The target is a DUF1033 domain-containing protein from Bacillales.

Target sequence: MYMYKIIYMKADYEPWWQFDGWEEYIVSTKQFDTEQQFQMALNHLLAQFRNKYEFEAHKNERFYAFWSEDECEFCEACDDDAQIYHGIIVLTPEAITR

Starting minibinder sequence: SAEAGFILALRKLRAAAKKGKPAASLKYLDEQIQASPKIKEKYAEYFNELLAILGNRDDLSEEQKKQAVDIIDDMMEAALEQ

Co-folded model of the target and the binder:
Amino acid sequence: MYMYKIIYMKADYEPWWQFDGWEEYIVSTKQFDTEQQFQMALNHLLAQFRNKYEFEAHKNERFYAFWSEDECEFCEACDDDAQIYHGIIVLTPEAITR
Amino acid sequence: SAEAGFILALRKLRAAAKKGKPAASLKYLDEQIQASPKIKEKYAEYFNELLAILGNRDDLSEEQKKQAVDIIDDMMEAALEQ
Repeated sequence: MYMYKIIYMKADYEPWWQFDGWEEYIVSTKQFDTEQQFQMALNHLLAQFRNKYEFEAHKNERFYAFWSEDECEFCEACDDDAQIYHGIIVLTPEAITR
Repeated sequence: SAEAGFILALRKLRAAAKKGKPAASLKYLDEQIQASPKIKEKYAEYFNELLAILGNRDDLSEEQKKQAVDIIDDMMEAALEQ
């Protein structure tokens, strides 16, 4: 049994890097039984984020990043403030796309 | 590992370059590269390109920021390929 998932994460890097430990930055995970429910939820979430955040990027239609330039948090590794990204990760029952 | 430290150095430089203040982070990246012959062999040319754009300046144009981030992203993609 495979589920459609939308993962929301918040980190100082875009979600497509998936550096070790990225799972610790997950804010929420939503699961859906059908492609239709998934697509409706994704479209709604993207519309909300596009309304809220000034900037957007995506990679492979699996990863979306949203941000506002004034949203930064202290990065201990950088010893400075770093840009915060609101990341969306899409997971479908088909792990491989053609 | 040396690869983990190198990737961390790239992430630090990426953030610093976006702010236009890359000098300290570029030095740190250089140190990580010099610590590993394998990394040095693979990434020395990338580093020279970064140095050419960034120098020792902490006053980057928006064009320089973009150019630096593009090179750093190429390096991170190469490092994550295994």

All structures and shifts in binding described here are computed predictions, and none has been measured.

Problem. The first step changes the binder's Ala15→Ile, in helix 1. What happens to predicted binding?

Solution. The change is strongly favored by the calculation. Alanine only grazes the target's Cys78, whereas isoleucine rests against the target's Cys78, Asp80 and Ala82. The larger nonpolar side chain probably fills space that a methyl group leaves open. This variant becomes the working design.

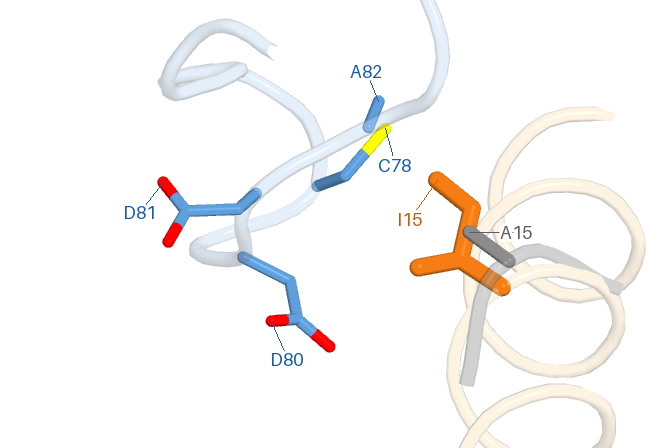
Ala15→Ile beside the target's Cys78, Asp80, Asp81 and Ala82, with the old side chain gray, the new one orange and target residues blue. Each close-up shows one of several predicted models, with close polar atoms joined by dashes; the text follows the consensus of the predictions, so the two can differ.

Problem. How does the working design respond to Lys12→Arg/Arg14→Lys/Glu77→Lys, in helices 1 and 4?

Solution. The variant is expected to be a much weaker binder and is dropped. Binder residue 12 shifts from the target's Cys78 to its Ala77. Lys14 loses the salt bridge that arginine makes with the target's Glu14. Lys77 still touches the target's Trp17, but puts a positive charge where glutamate paired with the target's Lys59. The lost ion pairs are plausible causes, though their effects cannot be separated.

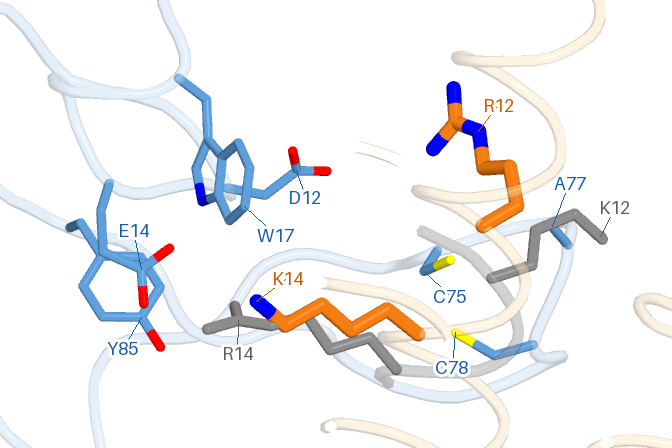
Lys12→Arg and Arg14→Lys, with target residues including Glu14, Trp17, Ala77 and Cys78.

Problem. What is predicted for Lys12→Val/Ala24→Lys/Asp74→Ala, in helices 1, 2 and 4?

Solution. Together these changes are predicted to boost binding. Lys12 lies against the target's Cys78, while valine reaches both Ala77 and Cys78, a small nonpolar patch that should suit it. Binder positions 24 and 74 have no lasting contact with the target before or after. Valine is the most visible explanation, but the gain belongs to the set, and all three changes enter the working design.

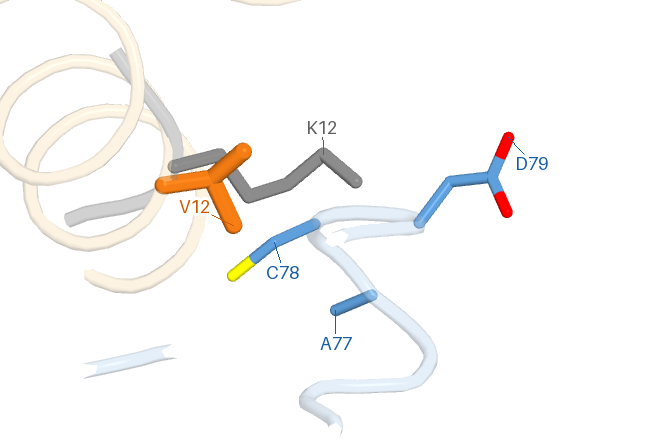
Lys12→Val near the target's Ala77, Cys78 and Asp79.

Problem. This step makes Asp73→Leu/Met76→Val/Glu77→Asp, all in helix 4. How does it fare?

Solution. It is heavily disfavored by the calculation and is not kept. The original residues all lean on the target's Trp17, with Met76 also meeting the target's Phe19 and Glu77 pairing with its Lys59. The variant cannot be placed reliably on the target, so its contacts are unknown. The shorter side chains at 76 and 77 may fail to reach their partners.

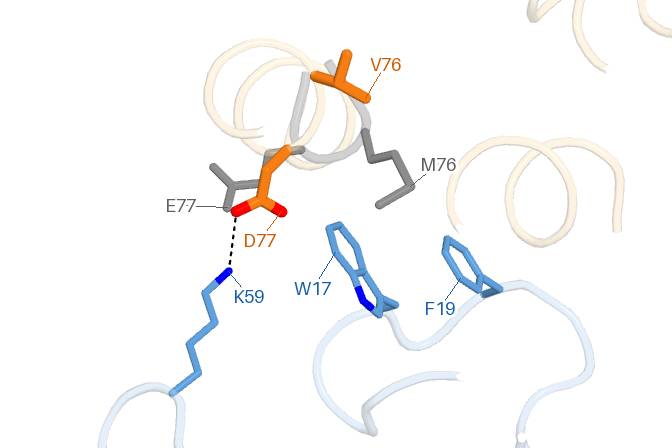
Glu77→Asp and Met76→Val, with the target's Trp17, Phe19 and Lys59.

Problem. What does Leu8→Tyr, in helix 1, do?

Solution. Predicted binding is essentially unchanged, so leucine stays. In the working design Leu8 has no consistent partner on the target, while tyrosine reaches the target's Ala77. An added contact need not bring a gain, perhaps because this one lies at the edge of the interface.

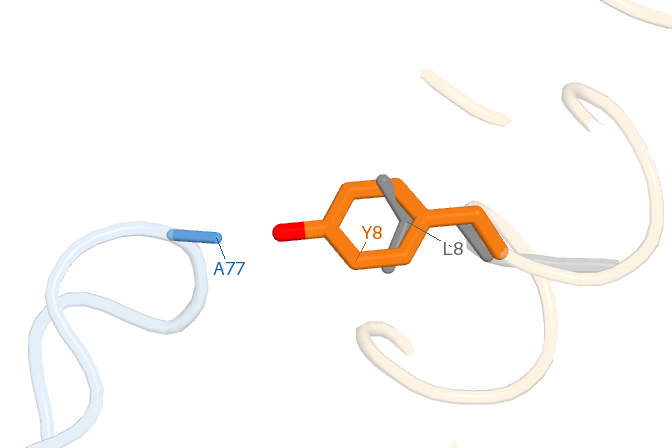
Leu8→Tyr next to the target's Ala77.

Problem. What follows from Arg11→Ala/Val12→Ile/Leu80→Met, in helices 1 and 4?

Solution. The set is predicted to diminish binding sharply and is discarded. Arg11 forms a salt bridge with the target's Asp12 and lies along its Tyr13 and Phe19; alanine keeps only Phe19. The binder's Ile12 and Met80 retain the partners of the residues they replace. Losing the long, charged arginine is thus the likeliest cause, although it is not tested alone.

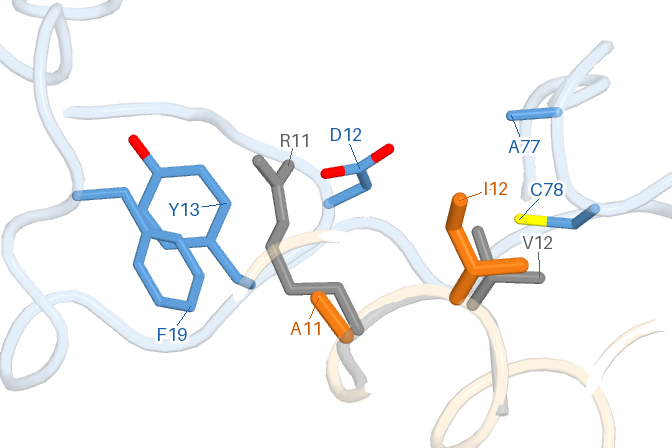
Arg11→Ala and Val12→Ile, with the target's Asp12, Tyr13, Phe19, Ala77 and Cys78.

Problem. How does Ala16→Ser, in helix 1, affect the prediction?

Solution. The calculation shows no real preference, and alanine remains. Ala16 makes no regular contact with the target, and serine merely brushes the target's Cys78. Either small residue seems acceptable here.

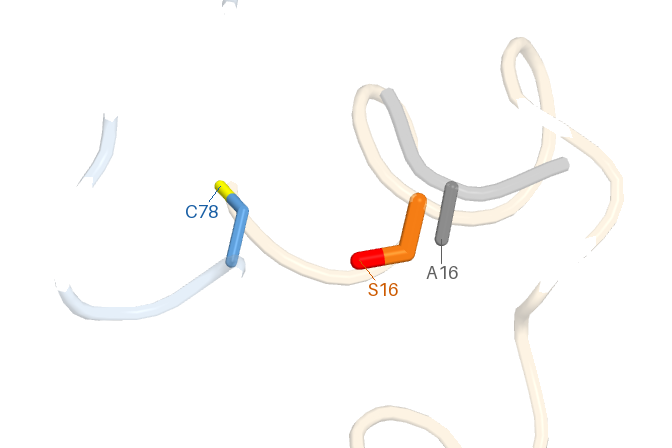
Ala16→Ser beside the target's Cys78.

Problem. What is expected of Arg11→Met/Ile15→Phe/Glu77→Phe, in helices 1 and 4?

Solution. This variant is expected to be a far weaker binder and is set aside. Met11 touches the target's Asp12 and Tyr13 but cannot form arginine's salt bridge, and it loses the target's Phe19. Phe15 leaves the target's Cys78 and lies against its Asp80, Asp81 and Ala82. Phe77 gives up both of glutamate's partners, the target's Trp17 and Lys59.

The whole binder also shifts. Its Lys24 and Tyr28 now meet the target's Asp79 and Ala77, respectively, while its Lys18 loses a hydrogen bond to the target's Tyr85 and its Lys19 no longer nestles against the target's Asp80. The added hydrophobic surface apparently cannot make up for the lost pairings and altered fit.

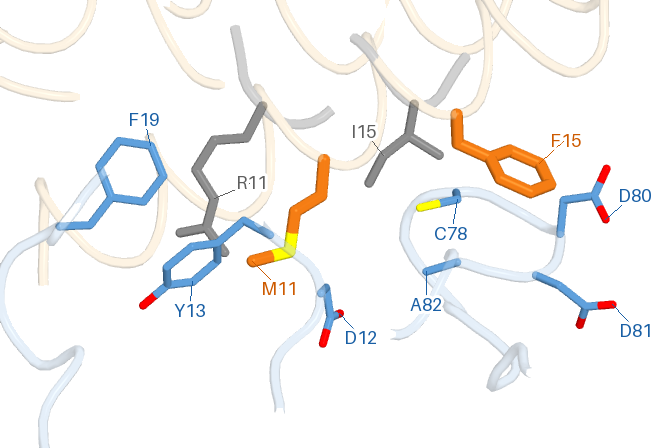
Ile15→Phe and Arg11→Met, with target residues including Asp12, Tyr13, Phe19, Cys78, Asp80 and Ala82.

Problem. Glu45→Lys reverses a charge in helix 3. What is the result?

Solution. Predicted binding stays about level, and the change is not adopted. Neither side chain engages the target, which probably explains the indifference. A salt bridge appears elsewhere, between the binder's Lys18 and the target's Glu14, without a clear benefit.

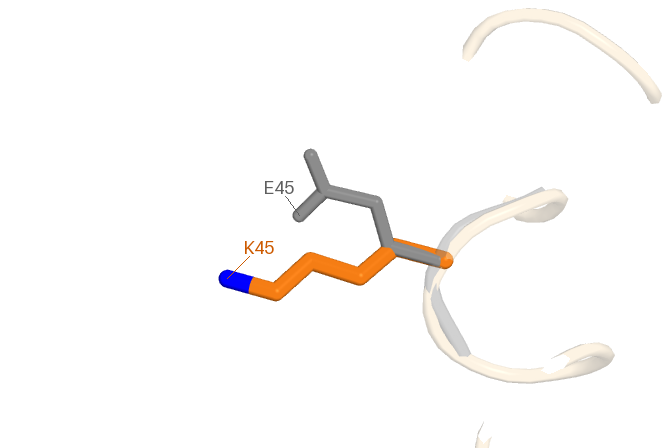
Glu45→Lys, with no target residue near enough to be drawn.

Problem. How does the calculation treat Asp73→Glu, in helix 4?

Solution. It neither favors nor disfavors the change, so aspartate stays. Both side chains rest against the target's Trp17. Glutamate preserves the charge and the contact, and its extra length appears to add nothing.

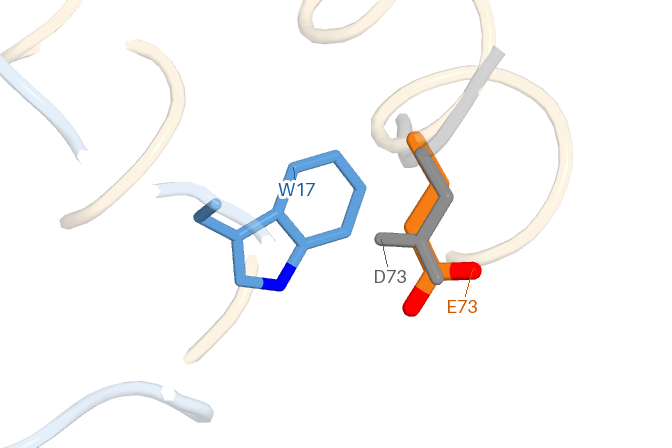
Asp73→Glu beside the target's Trp17.

Problem. What happens with Arg14→Gln/Ile15→Val/Leu80→Ser, in helices 1 and 4?

Solution. The combination is strongly disfavored by the calculation and is dropped. No dependable bound arrangement emerges, so only the original contacts offer clues. Glutamine lacks the charge with which Arg14 pairs with the target's Glu14. Valine offers less bulk than Ile15 to the target's Cys78 and Ala82, and small, polar serine is an unlikely match for the target's Trp17 and Phe19, which Leu80 covers. Any of these could contribute.

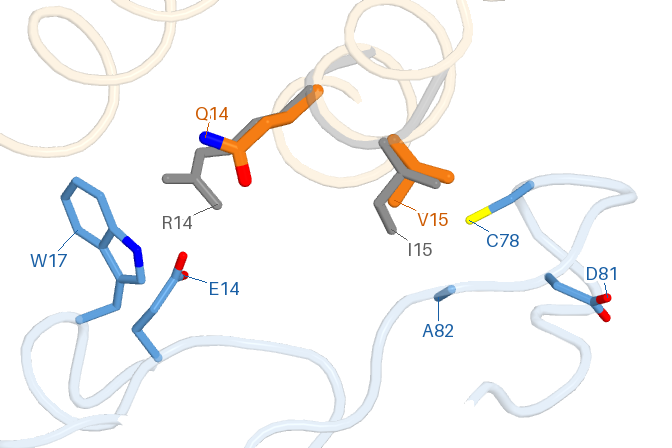
Ile15→Val and Arg14→Gln, with the target's Glu14, Trp17, Cys78, Asp81 and Ala82.

Problem. What does Lys21→Arg, in the loop after helix 1, do?

Solution. The variant is expected to bind about as well as the working design, which keeps lysine. Both positive side chains form a salt bridge with the target's Asp80. The binder's Lys18 also picks up an ion pair with the target's Glu14, again with no evident gain.

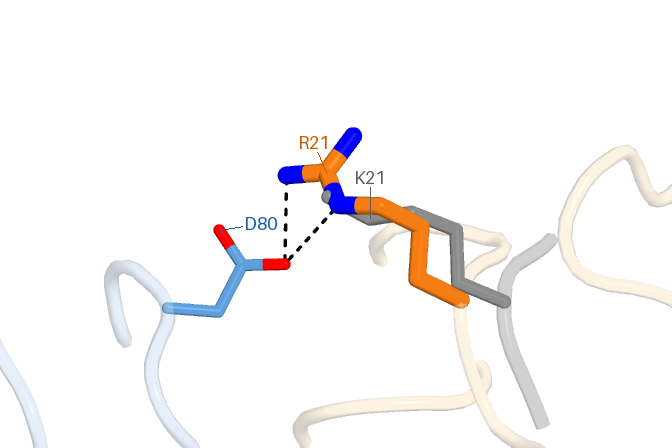
Lys21→Arg next to the target's Asp80.

Problem. What is predicted for Lys21→Ala, in the same loop?

Solution. The change leaves predicted binding much as it was and is not carried forward. Alanine loses the salt bridge to the target's Asp80 and finds no other partner, while the binder's Lys18 gains one with the target's Glu14. The bridge from position 21 therefore looks dispensable, or else the new pairing offsets its loss.

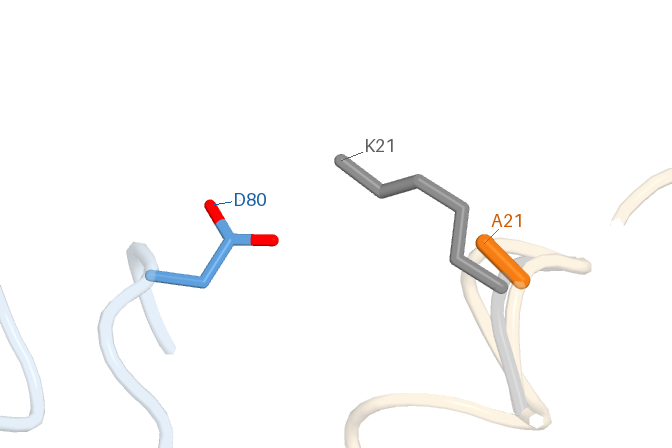
Lys21→Ala near the target's Asp80.

Problem. How does Val12→Tyr, in helix 1, fare?

Solution. It is predicted to diminish binding greatly, so valine is retained. Valine sits against the target's Ala77 and Cys78, whereas the tyrosine variant yields no trustworthy model of the complex. A large, rigid ring may not fit where helix 1 passes this patch.

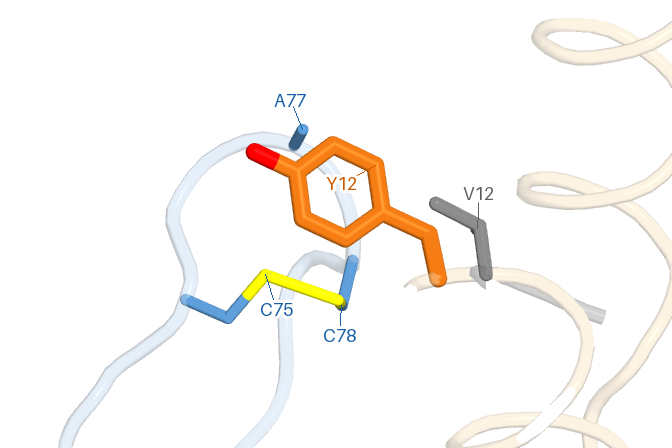
Val12→Tyr, with the target's Cys75, Ala77 and Cys78.

Problem. What is the effect of Leu80→Phe, in helix 4?

Solution. The variant is expected to be a weaker binder, and leucine stays. Both residues contact the target's Trp17 and Phe19, so the contacts do not explain the decline. Leucine's shape may simply fit these rings better than another aromatic ring does.

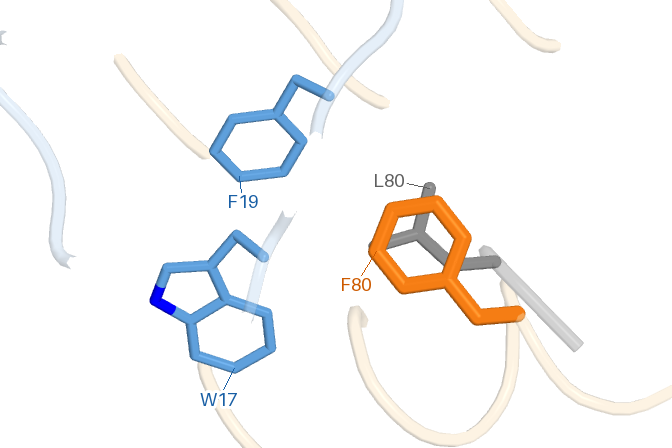
Leu80→Phe beside the target's Trp17 and Phe19.

Problem. How does the working design respond to Lys21→Ser, in the loop after helix 1?

Solution. The change is heavily disfavored by the calculation and is not kept. The variant's position on the target is uncertain. Serine cannot make lysine's salt bridge to the target's Asp80, but neither can alanine, which is tolerated, so that loss is not a sufficient explanation. Serine might alter the loop's shape, but the cause is unresolved.

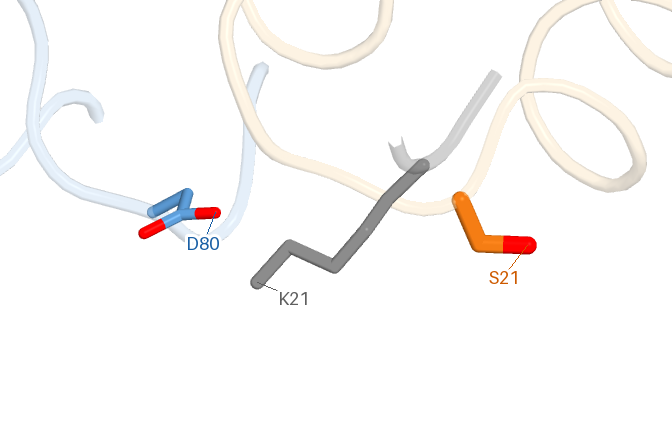
Lys21→Ser, overlaid on the working design's pose, near the target's Asp80.

Problem. What is expected of Lys18→Tyr, in helix 1?

Solution. A much weaker binder is expected, so lysine remains. Lys18 donates a hydrogen bond to the target's Tyr85 and in some models also pairs with the target's Glu14. With tyrosine, the calculation finds no convincing way to dock the binder. This polar spot probably suits a flexible, positive side chain better than a bulky, neutral ring.

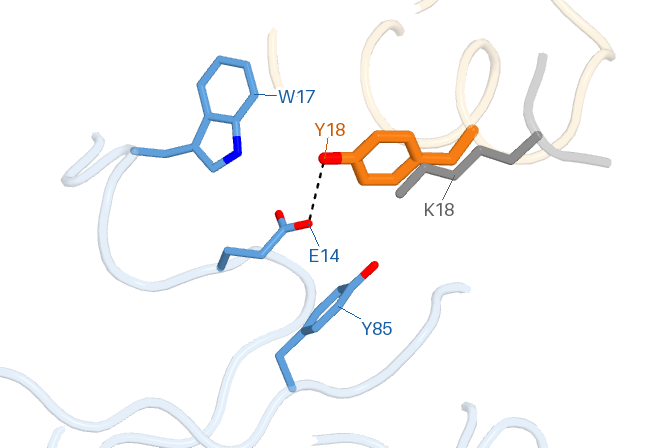
Lys18→Tyr, with the target's Glu14, Trp17 and Tyr85.

Problem. What does Val12→Thr, in helix 1, do?

Solution. It is predicted to diminish binding and is not adopted. Threonine has nearly valine's shape and touches the same target residues, Ala77 and Cys78, but swaps a methyl group for a hydroxyl. This suggests that the patch prefers a nonpolar partner, as well as one of suitable size.

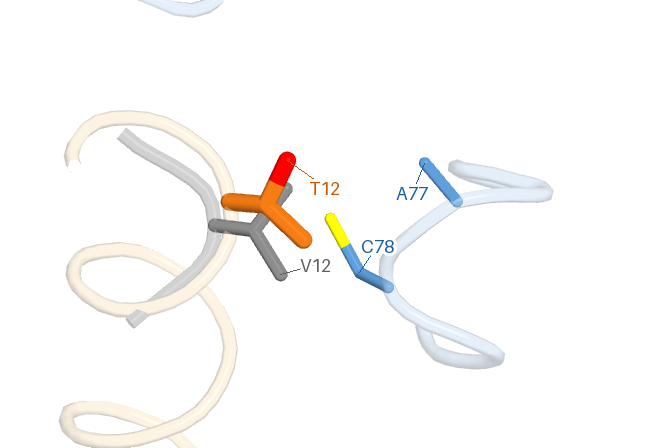
Val12→Thr next to the target's Ala77, Cys78.

Problem. What follows from Val12→Ala/Arg14→Glu/Lys21→Trp, in helix 1 and the loop after it?

Solution. The set is strongly disfavored by the calculation and is discarded. There is no reliable complex from which to read new contacts. Alanine offers less surface than valine to the target's Ala77 and Cys78, and tryptophan cannot replace lysine's ion pair with the target's Asp80. Glutamate at binder position 14 would face the like charge of the target's Glu14, making repulsion a reasonable suspect, though no single change can be blamed.

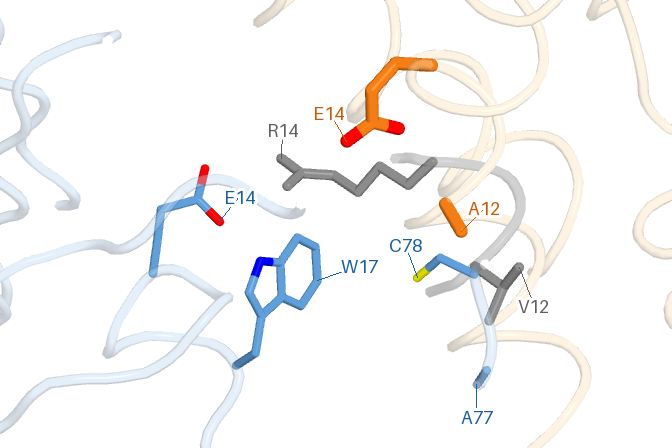
Val12→Ala and Arg14→Glu, overlaid on the working design's pose, with the target's Glu14, Trp17, Ala77 and Cys78.

The best design overall carries Ala15→Ile and Lys12→Val/Ala24→Lys/Asp74→Ala. It is expected to be a much stronger binder than the starting design, and its interface is modelled with confidence.

Final sequence: SAEAGFILALRVLRIAAKKGKPAKSLKYLDEQIQASPKIKEKYAEYFNELLAILGNRDDLSEEQKKQAVDIIDAMMEAALEQ

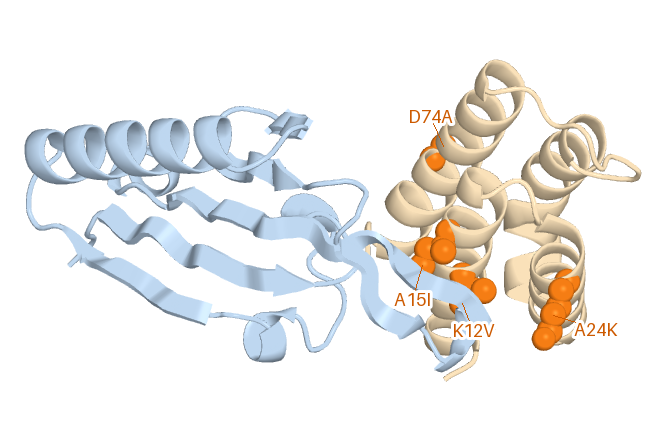
The final complex, with the target pale blue, the binder pale orange and the side chains that differ from the start as orange spheres.

The predictions favor a binder that meets this target with helices 1 and 4, using fitted nonpolar side chains flanked by complementary charges. In helix 1, they favor isoleucine at 15 against the target's Cys78 and Ala82, the clearest single gain, and compact, nonpolar valine at 12 against its Ala77 and Cys78. The target's Trp17 and Phe19 are covered by the binder's Met76 and Leu80, helped by its Ile7 on Phe19 and its Asp73 and Glu77 on Trp17.

Around these patches, the favored design offers positive side chains to the target's acidic loops and strand: Arg11 to Asp12, Arg14 to Glu14, and Lys19 to Asp80 and the backbone of Asp81. The binder's Lys18 hydrogen-bonds to the target's Tyr85, and its Glu77 pairs with the target's Lys59. The evidence for binder positions 11, 14, 76 and 77 comes from combined changes, and that for 7 and 19 from modelled contacts alone.

The predictions argue against tyrosine or threonine at binder position 12, tyrosine at 18, phenylalanine at 80 and serine at 21, although arginine and alanine are tolerated at 21. They also disfavor the combinations that remove or reverse the charges at 11, 14 or 77, and are indifferent to the changes tried singly at 8, 16, 45 and 73.